# Substitutions in a minibinder against an archaeal KH domain protein

The binder covers a patch of helix and loop on a K Homology domain-containing protein from the DPANN group, where a cluster of arginines sits beside a stretch of small and uncharged residues.

Target sequence: MAIINMQTMRYINLLDKASHVKTSKCFVYNNTIIFAVPKDKVSKAIGPSAVNIKKLQEKLGKKVRIISQVNDKYDAGRFIGDVVSPVRFKSVEVSDGMVIITAGSNQSKASLIGRNKRRLIELSKIIKDTFSIEVKVV

Starting binder, 65 residues: QDFPFDFESDEAEEEVFDMFENNFGMDDDEIIPFMFALKDKFGKERAKEIIEEMRKAVEELKAAQ

Predicted starting complex, target first:
């Protein structure tokens, strides 16, 4: 469960206005505003030649990305890959109450964790809001 | 450690990243590989010295402006 604040509501309304795609799934990761939308709405949200993303970025002064939403914690690997892109990792294992990301290198691990654990804190909140589970990077 | 170096504090870590970002136009996706490249080339301790020398040089340049 996620609590939608005023800033997130503003972002969601701007996407709807620009693209006519509605979603309640919006979060910030690595200074990027990310909208998770149904797979069949991704192209519409992006728009021809990414026109909708360009408009949103100009208005918001931040990078904007559209990713496909997921409904099942066993799709967490793909979702995490979309969120953390372009950082790569070796694997994701979903177990009871936990998602374990194996980074595969010290550099990938550092990038997934980020300065002062900022990226890890953001990712942990996103995963908890999305799947109600915890995340660990190894 | 999660990074190639042991920073003295969270504040010290932020200062290093801010130094690269504000004075060299790098984002974290450039800074992190750069720090690993320094460690791989010069070893952990020498890489830390190089980064501290860069930070001090930037402070001296700002003070001269």
């Amino acid at each position: 469960m996620a609590i939608i604040n005023m800033q997130t509501m503003r972002y969601i309304n701007l996407l709807d206005k620009a693209s006519h795609v509605k979603t309640s799934k919006c979060f910030v990761y690595n200074n990027t505003i990310i909208f998770a939308v149904p797979k069949d709405k991704v192209s519409k949200a992006i728009g021809p030649s990414a026109v909708n993303i360009k408009k949103l970025q100009e208005k918001l002064g931040k990078k904007v990305r559209i990713i496909s939403q997921v409904n099942d914690k066993y799709d967490a690997g793909r979702f995490i890959g979309d969120v953390v892109s372009p950082v790569r990792f070796k694997s994701v294992e979903v177990s009871d109450g936990m998602v374990i990301i194996t980074a595969g290198s010290n550099q990938s691990k550092a990038s997934l964790i980020g300065r002062n654990k900022r990226r890890l804190i953001e990712l942990s909140k996103i995963i908890k809001d999305t799947f109600s589970i915890e995340v660990k990077v190894v | 450690q999660d990074f190639p170096f042991d920073f003295e504090s969270d504040e010290a870590e932020e200062e290093v990243f801010d130094m690269f970002e504000n004075n060299f136009g790098m984002d974290d996706d450039e800074i992190i590989p750069f720090m690993f490249a320094l460690k791989d080339k010069f070893g952990k301790e020498r890489a830390k010295e190089i980064i501290e020398e860069m930070r001090k040089a930037v402070e001296e340049l700002k003070a001269a402006q």

Structures and effects alike come from computation, not experiment.

Binder helix 1 surrounds target R115 with E14, F17, D18 and E21. Helix 2 adds the acids D28 and D29, then lays I32, P33 and F36 across target N106, Q107 and A110. Every substitution is in the binder, and each variant is compared with the template, the best design so far.

## D to N at position 2, D to G at 28, D to N at 29

Loop residue D2 grazes target N106 and K117, while D28 and D29 form salt bridges with target R115 and R119. The substitutions are predicted to destabilize the complex greatly. No reliable pose emerges; losing two bridging acids is a plausible cause.

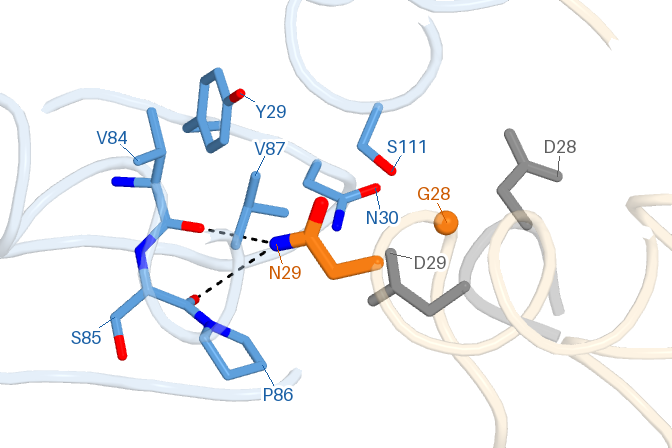
D to G at position 28 and D to N at 29 near target N30 and P86, with old side chains gray, new ones orange and target residues blue. Throughout, dashed lines are the polar contacts of just the one model drawn; a bond that most other predictions lack is treated as absent in the text.

## D to R at positions 28 and 29

The same aspartates, paired with target R115 and R119, now reverse charge. This variant is expected to bind far less tightly than the template. It cannot be placed confidently, probably because arginine would face arginine.

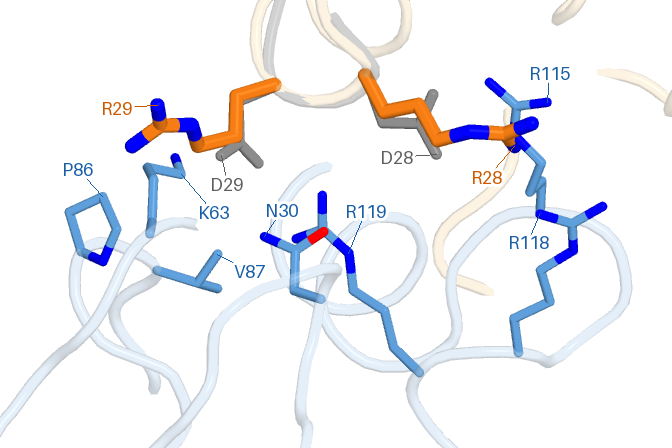
D to R at positions 28 and 29, laid onto the template's pose near target R115, R118 and R119.

## D to V at position 2, D to N at 10, F to W at 17

D2 makes only glancing contact, D10 hydrogen-bonds through its backbone to target N116, and F17 rests on target R115. All told, the variant is predicted to bind more strongly, and it becomes the template.

The pose shifts: V2 settles on target A110 and I113, W17 stays on R115, and binder D28 gains a bridge to R119. Binder N10, E13 and E14 give up contacts with target N116. The new nonpolar packing may explain the gain, though no substitution is isolated.

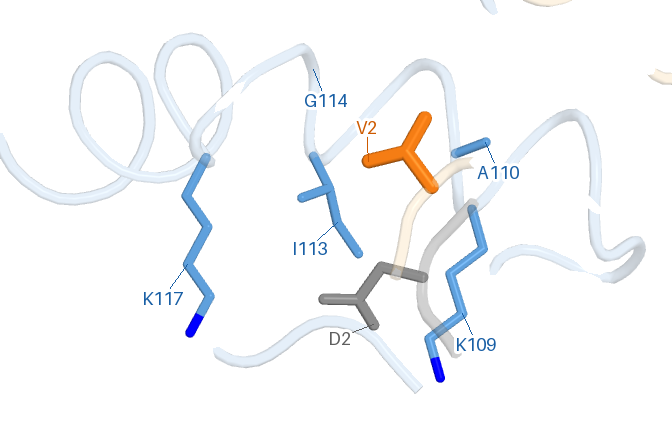
D to V at position 2, beside target A110 and I113.

## V to I at position 2, I to V at 32, F to W at 36

All three old residues touch target A110; V2 also reaches I113, and F36 reaches N106 and Q107. The modelled variant performs far worse than the template. No dependable pose remains, suggesting that shape matters here as well as hydrophobicity.

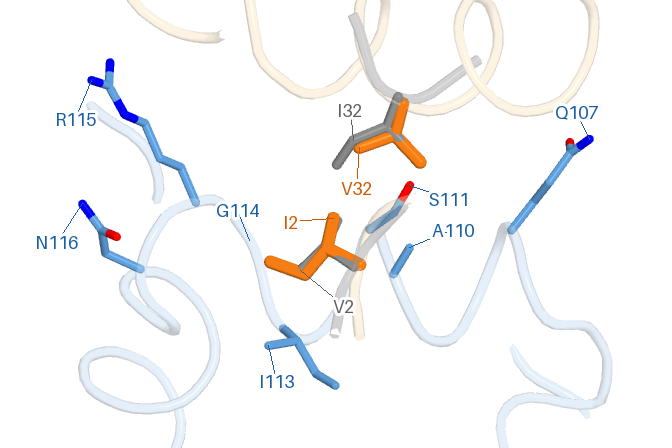
V to I at position 2 and I to V at 32, around target A110 and I113.

## E to H at positions 14 and 21

Both helix 1 glutamates bridge to target R115. In the prediction, replacing them seems to hurt binding badly. The pose is uncertain, and histidine, being mostly neutral, presumably cannot maintain the charge pairing.

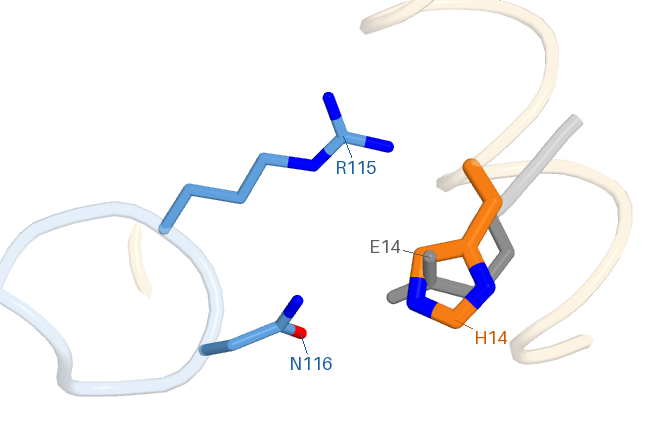
E to H at position 14, near target R115 and N116.

## E to A at position 14, D to E at 18

E14 and D18 each pair with target R115. The computed stability of the complex is about unchanged, so the template stays. Neither new residue holds a steady contact, but binder D28 switches from target R119 to R115, perhaps compensating.

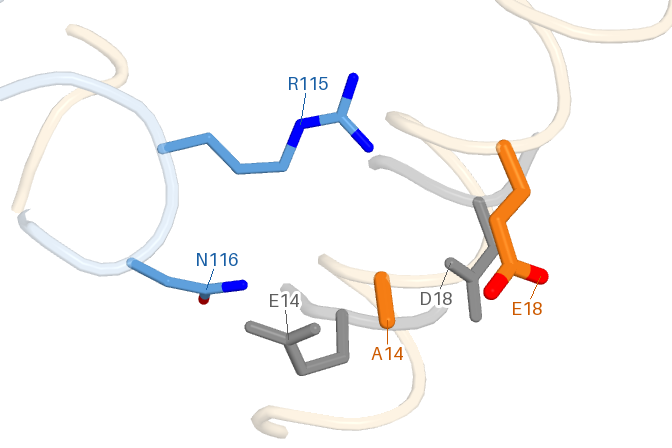
E to A at position 14 and D to E at 18, near target R115 and N116.

## E to D at position 14, D to L at 29

E14 bridges to target R115, while D29 bridges to target R119 and hydrogen-bonds to target N30. This variant is predicted to bind far more tightly, and both substitutions enter the template.

D14 keeps its bridge, L29 lies against target P86, and binder E21 gains a bridge to target R118. Leucine suits proline's nonpolar ring, and binder D28 already serves R119, so the trade probably costs little. The shorter acid at 14 may also contribute.

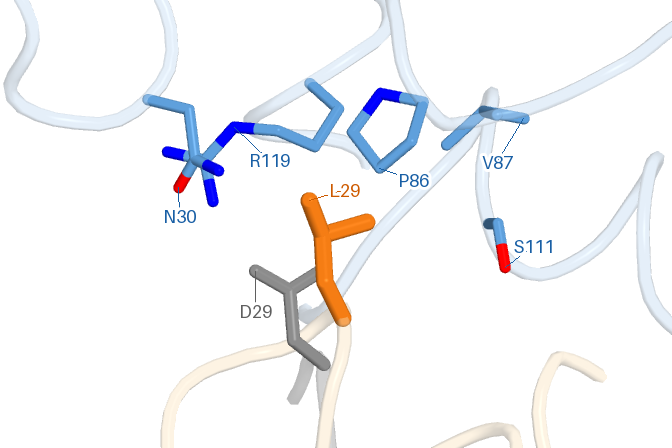
D to L at position 29, among target N30, P86, V87 and R119.

## I to M at position 32, P to G at 33

In helix 2, I32 sits on target A110 and P33 on target Q107. Overall, predicted binding is weaker. M32 still meets A110, but G33 hardly reaches Q107. New contacts from binder D27 and D28 apparently fail to offset the lost ring or the added flexibility.

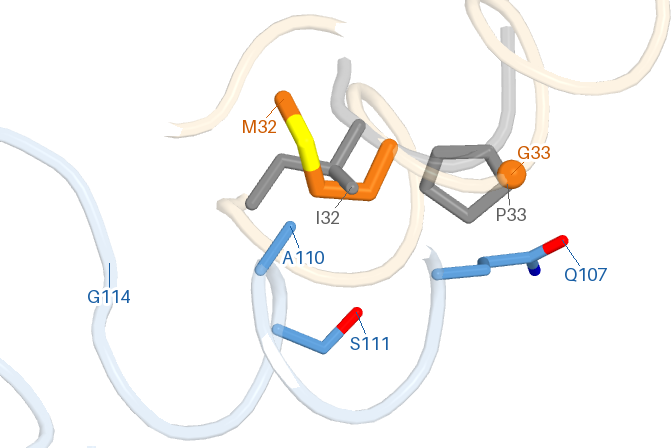
I to M at position 32 and P to G at 33, opposite target Q107 and A110.

## V to G at position 2, I to V at 32, P to A at 33

Together, the old side chains cover target Q107, A110 and I113. The variant is computed to perform far worse than the template. V32 retains A110, while G2 and A33 merely brush the target. Trimming all three likely leaves too little surface buried.

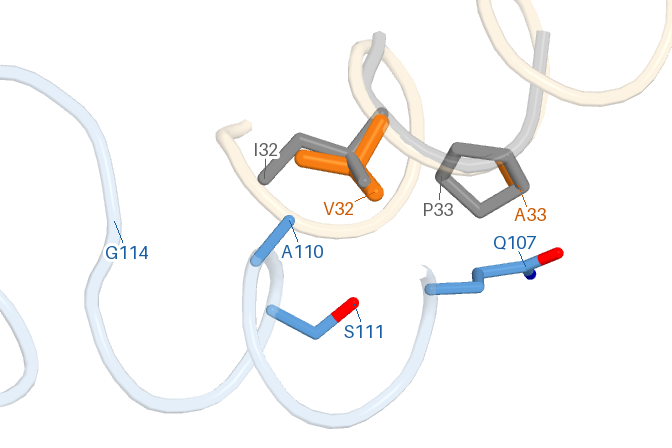
I to V at position 32 and P to A at 33, opposite target Q107 and A110.

## E to Q at position 21, F to L at 36

E21 bridges target R115 and R118, and F36 spans target N106, Q107 and A110. The pair seems to hurt modelled binding severely. Without a trustworthy pose, the missing charge and the missing aromatic ring are both suspects.

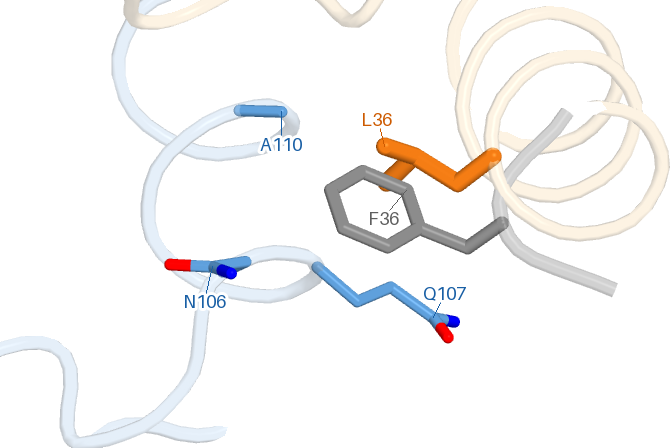
F to L at position 36, by target N106, Q107 and A110.

## W to E at position 17, E to Y at 21, F to L at 36

W17 and E21 both lie against target R115, while F36 covers the surface around target Q107. These substitutions are predicted to destabilize the complex greatly.

The binder adopts a different pose. E17 bridges target R115 and R118, Y21 engages target N31 and R119, and L36 has no lasting contact. The new polar interactions apparently cannot replace the original arrangement.

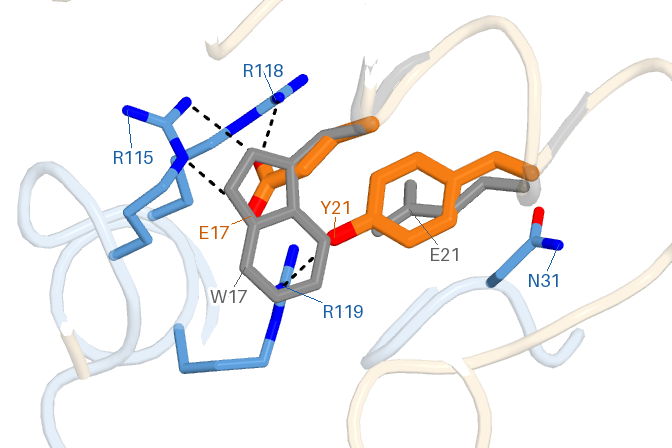
W to E at position 17 and E to Y at 21 near target N31, R115 and R118, with the old binder laid onto the new pose.

## L to Y at position 29, F to Q at 36

L29 touches target P86, and F36, two turns along, touches target N106, Q107 and A110. The variant is expected to bind far less tightly. No convincing pose appears; both substitutions put polar groups where hydrocarbon was packed, which may be costly.

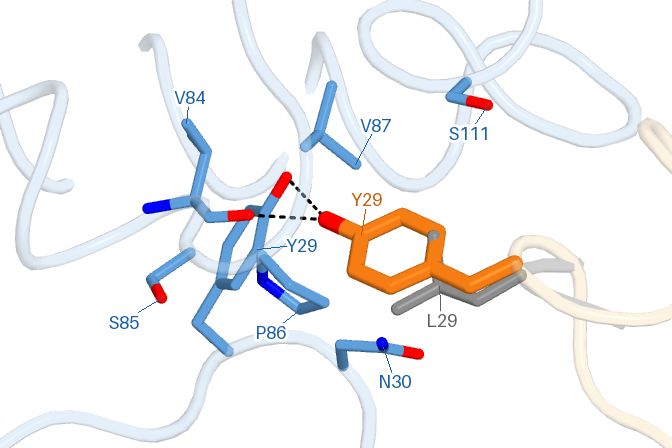
L to Y at position 29, near target P86 and V87.

## D to Q at position 14, E to S at 21, D to E at 28

These three acids share the bridges to target R115, R118 and R119. All told, the modelled variant binds more weakly.

Q14 hydrogen-bonds to target R115 and N116, and S21 loses steady contact. E28 keeps the R119 bridge and reaches target G114 and the backbone of R115. Since position 14 has shed its charge before without a net penalty, losing E21 or the bridges to R118 is the likelier cause.

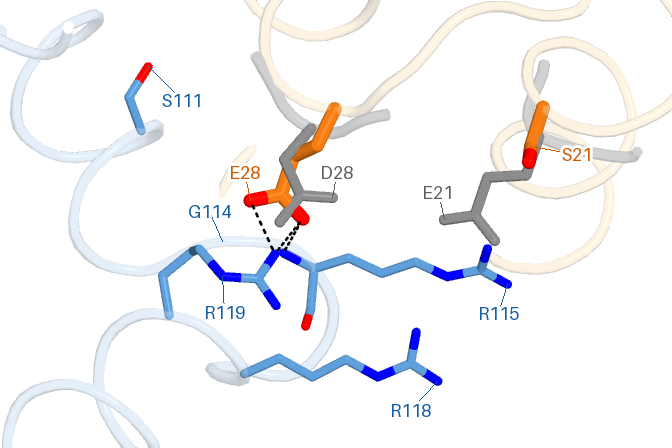
E to S at position 21 and D to E at 28, facing target R115, R118 and R119.

## Q to Y at position 1, E to D at 21

Q1 has no steady partner, whereas E21 bridges target R115 and R118. Predicted performance falls far below the template's. Y1 remains unengaged, and D21 only skims R115. Aspartate keeps the charge but is one methylene shorter, so reach probably matters here.

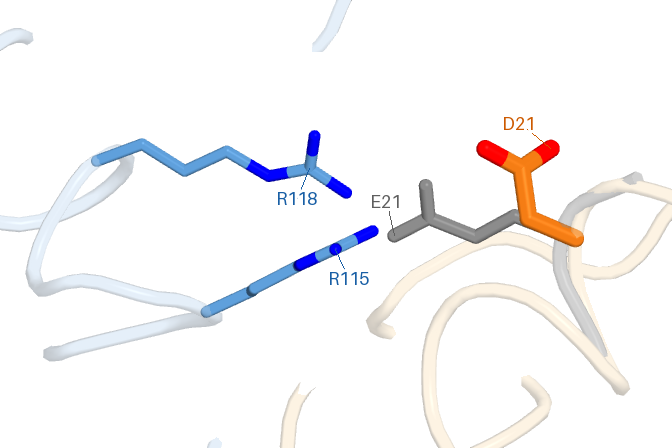
E to D at position 21, facing target R115 and R118.

## L to F at position 29, P to R at 33, F to D at 36

The old residues form the face of helix 2 that meets target P86, N106, Q107 and A110. Changing them seems to hurt computed binding badly.

The pose shifts and the salt bridges rearrange. F29 contacts target P86 and V87, but R33 and D36 find no stable partners. Charged side chains probably suit this uncharged stretch poorly.

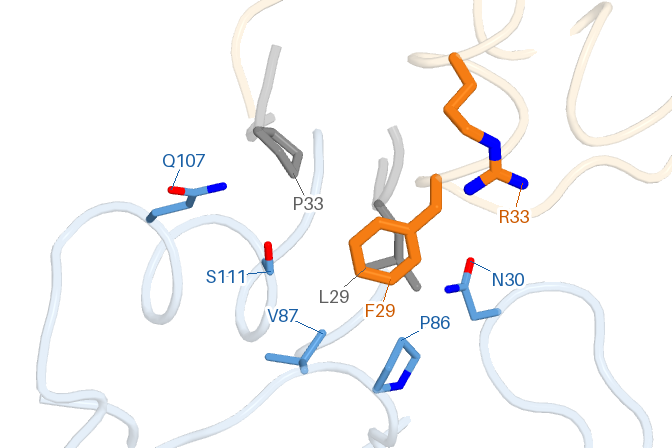
L to F at position 29 and P to R at 33, near target P86, V87 and Q107.

## E to R at position 21, D to A at 28

E21 pairs with target R115 and R118, and D28 with R118 and R119. The complex is predicted to be much less stable. R21 disengages, A28 scarcely touches target N30 and R119, and binder D18 loses its bridge. Binder E13 picks up R115, but that appears insufficient to balance the arginines.

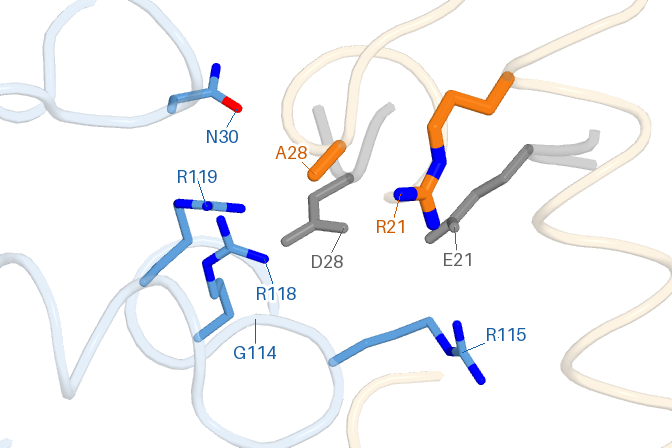
E to R at position 21 and D to A at 28, by target R115, R118 and R119.

## E to R at position 21, D to N at 28, L to Y at 29

E21 and D28 hold the target's arginine cluster, and L29 rests on target P86. This variant is expected to bind far less tightly than the template. Its placement is unresolved; charge repulsion is a reasonable explanation, although the tyrosine may contribute.

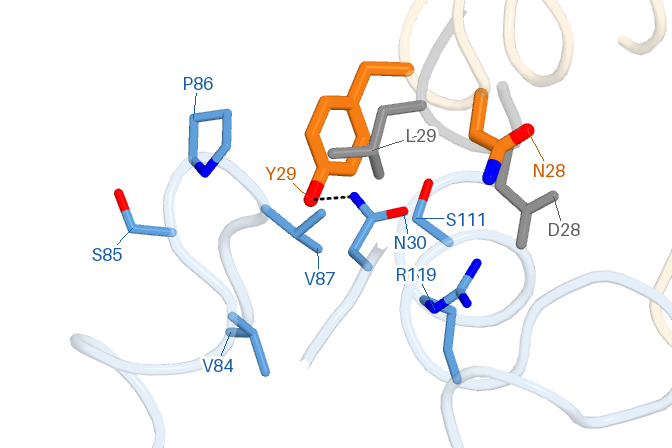
D to N at position 28 and L to Y at 29, near target P86 and R119.

## What this target wants from a binder

The best design combines D to V at position 2, D to N at 10, E to D at 14, F to W at 17 and D to L at 29. Its interface is confidently modelled, and its predicted binding is far better than the starting binder's.

Final sequence: QVFPFDFESNEAEDEVWDMFENNFGMDDLEIIPFMFALKDKFGKERAKEIIEEMRKAVEELKAAQ

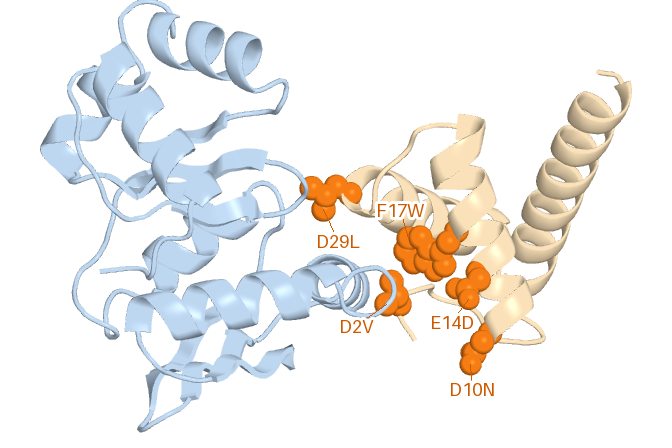
The final complex, with the target pale blue, the binder pale orange and side chains that differ from the start as orange spheres.

The predictions favor acids facing target R115, R118 and R119, especially a full-length glutamate at binder position 21 and an aspartate at 28. Binder D14 and D18 also bridge to R115 but appear more negotiable, while W17 supplies an aromatic surface against that arginine.

Beside these charges, the models favor closely fitted nonpolar side chains: V2 and I32 on target A110, L29 on target P86, P33 on target Q107, and F36 across target N106, Q107 and A110. They argue against shortening E21, neutralizing or reversing positions 21 and 28, and trimming or charging the packing face of helix 2. Every variant replacing F36 fares far worse, but substitutions always come in groups, so each single-position preference remains an inference.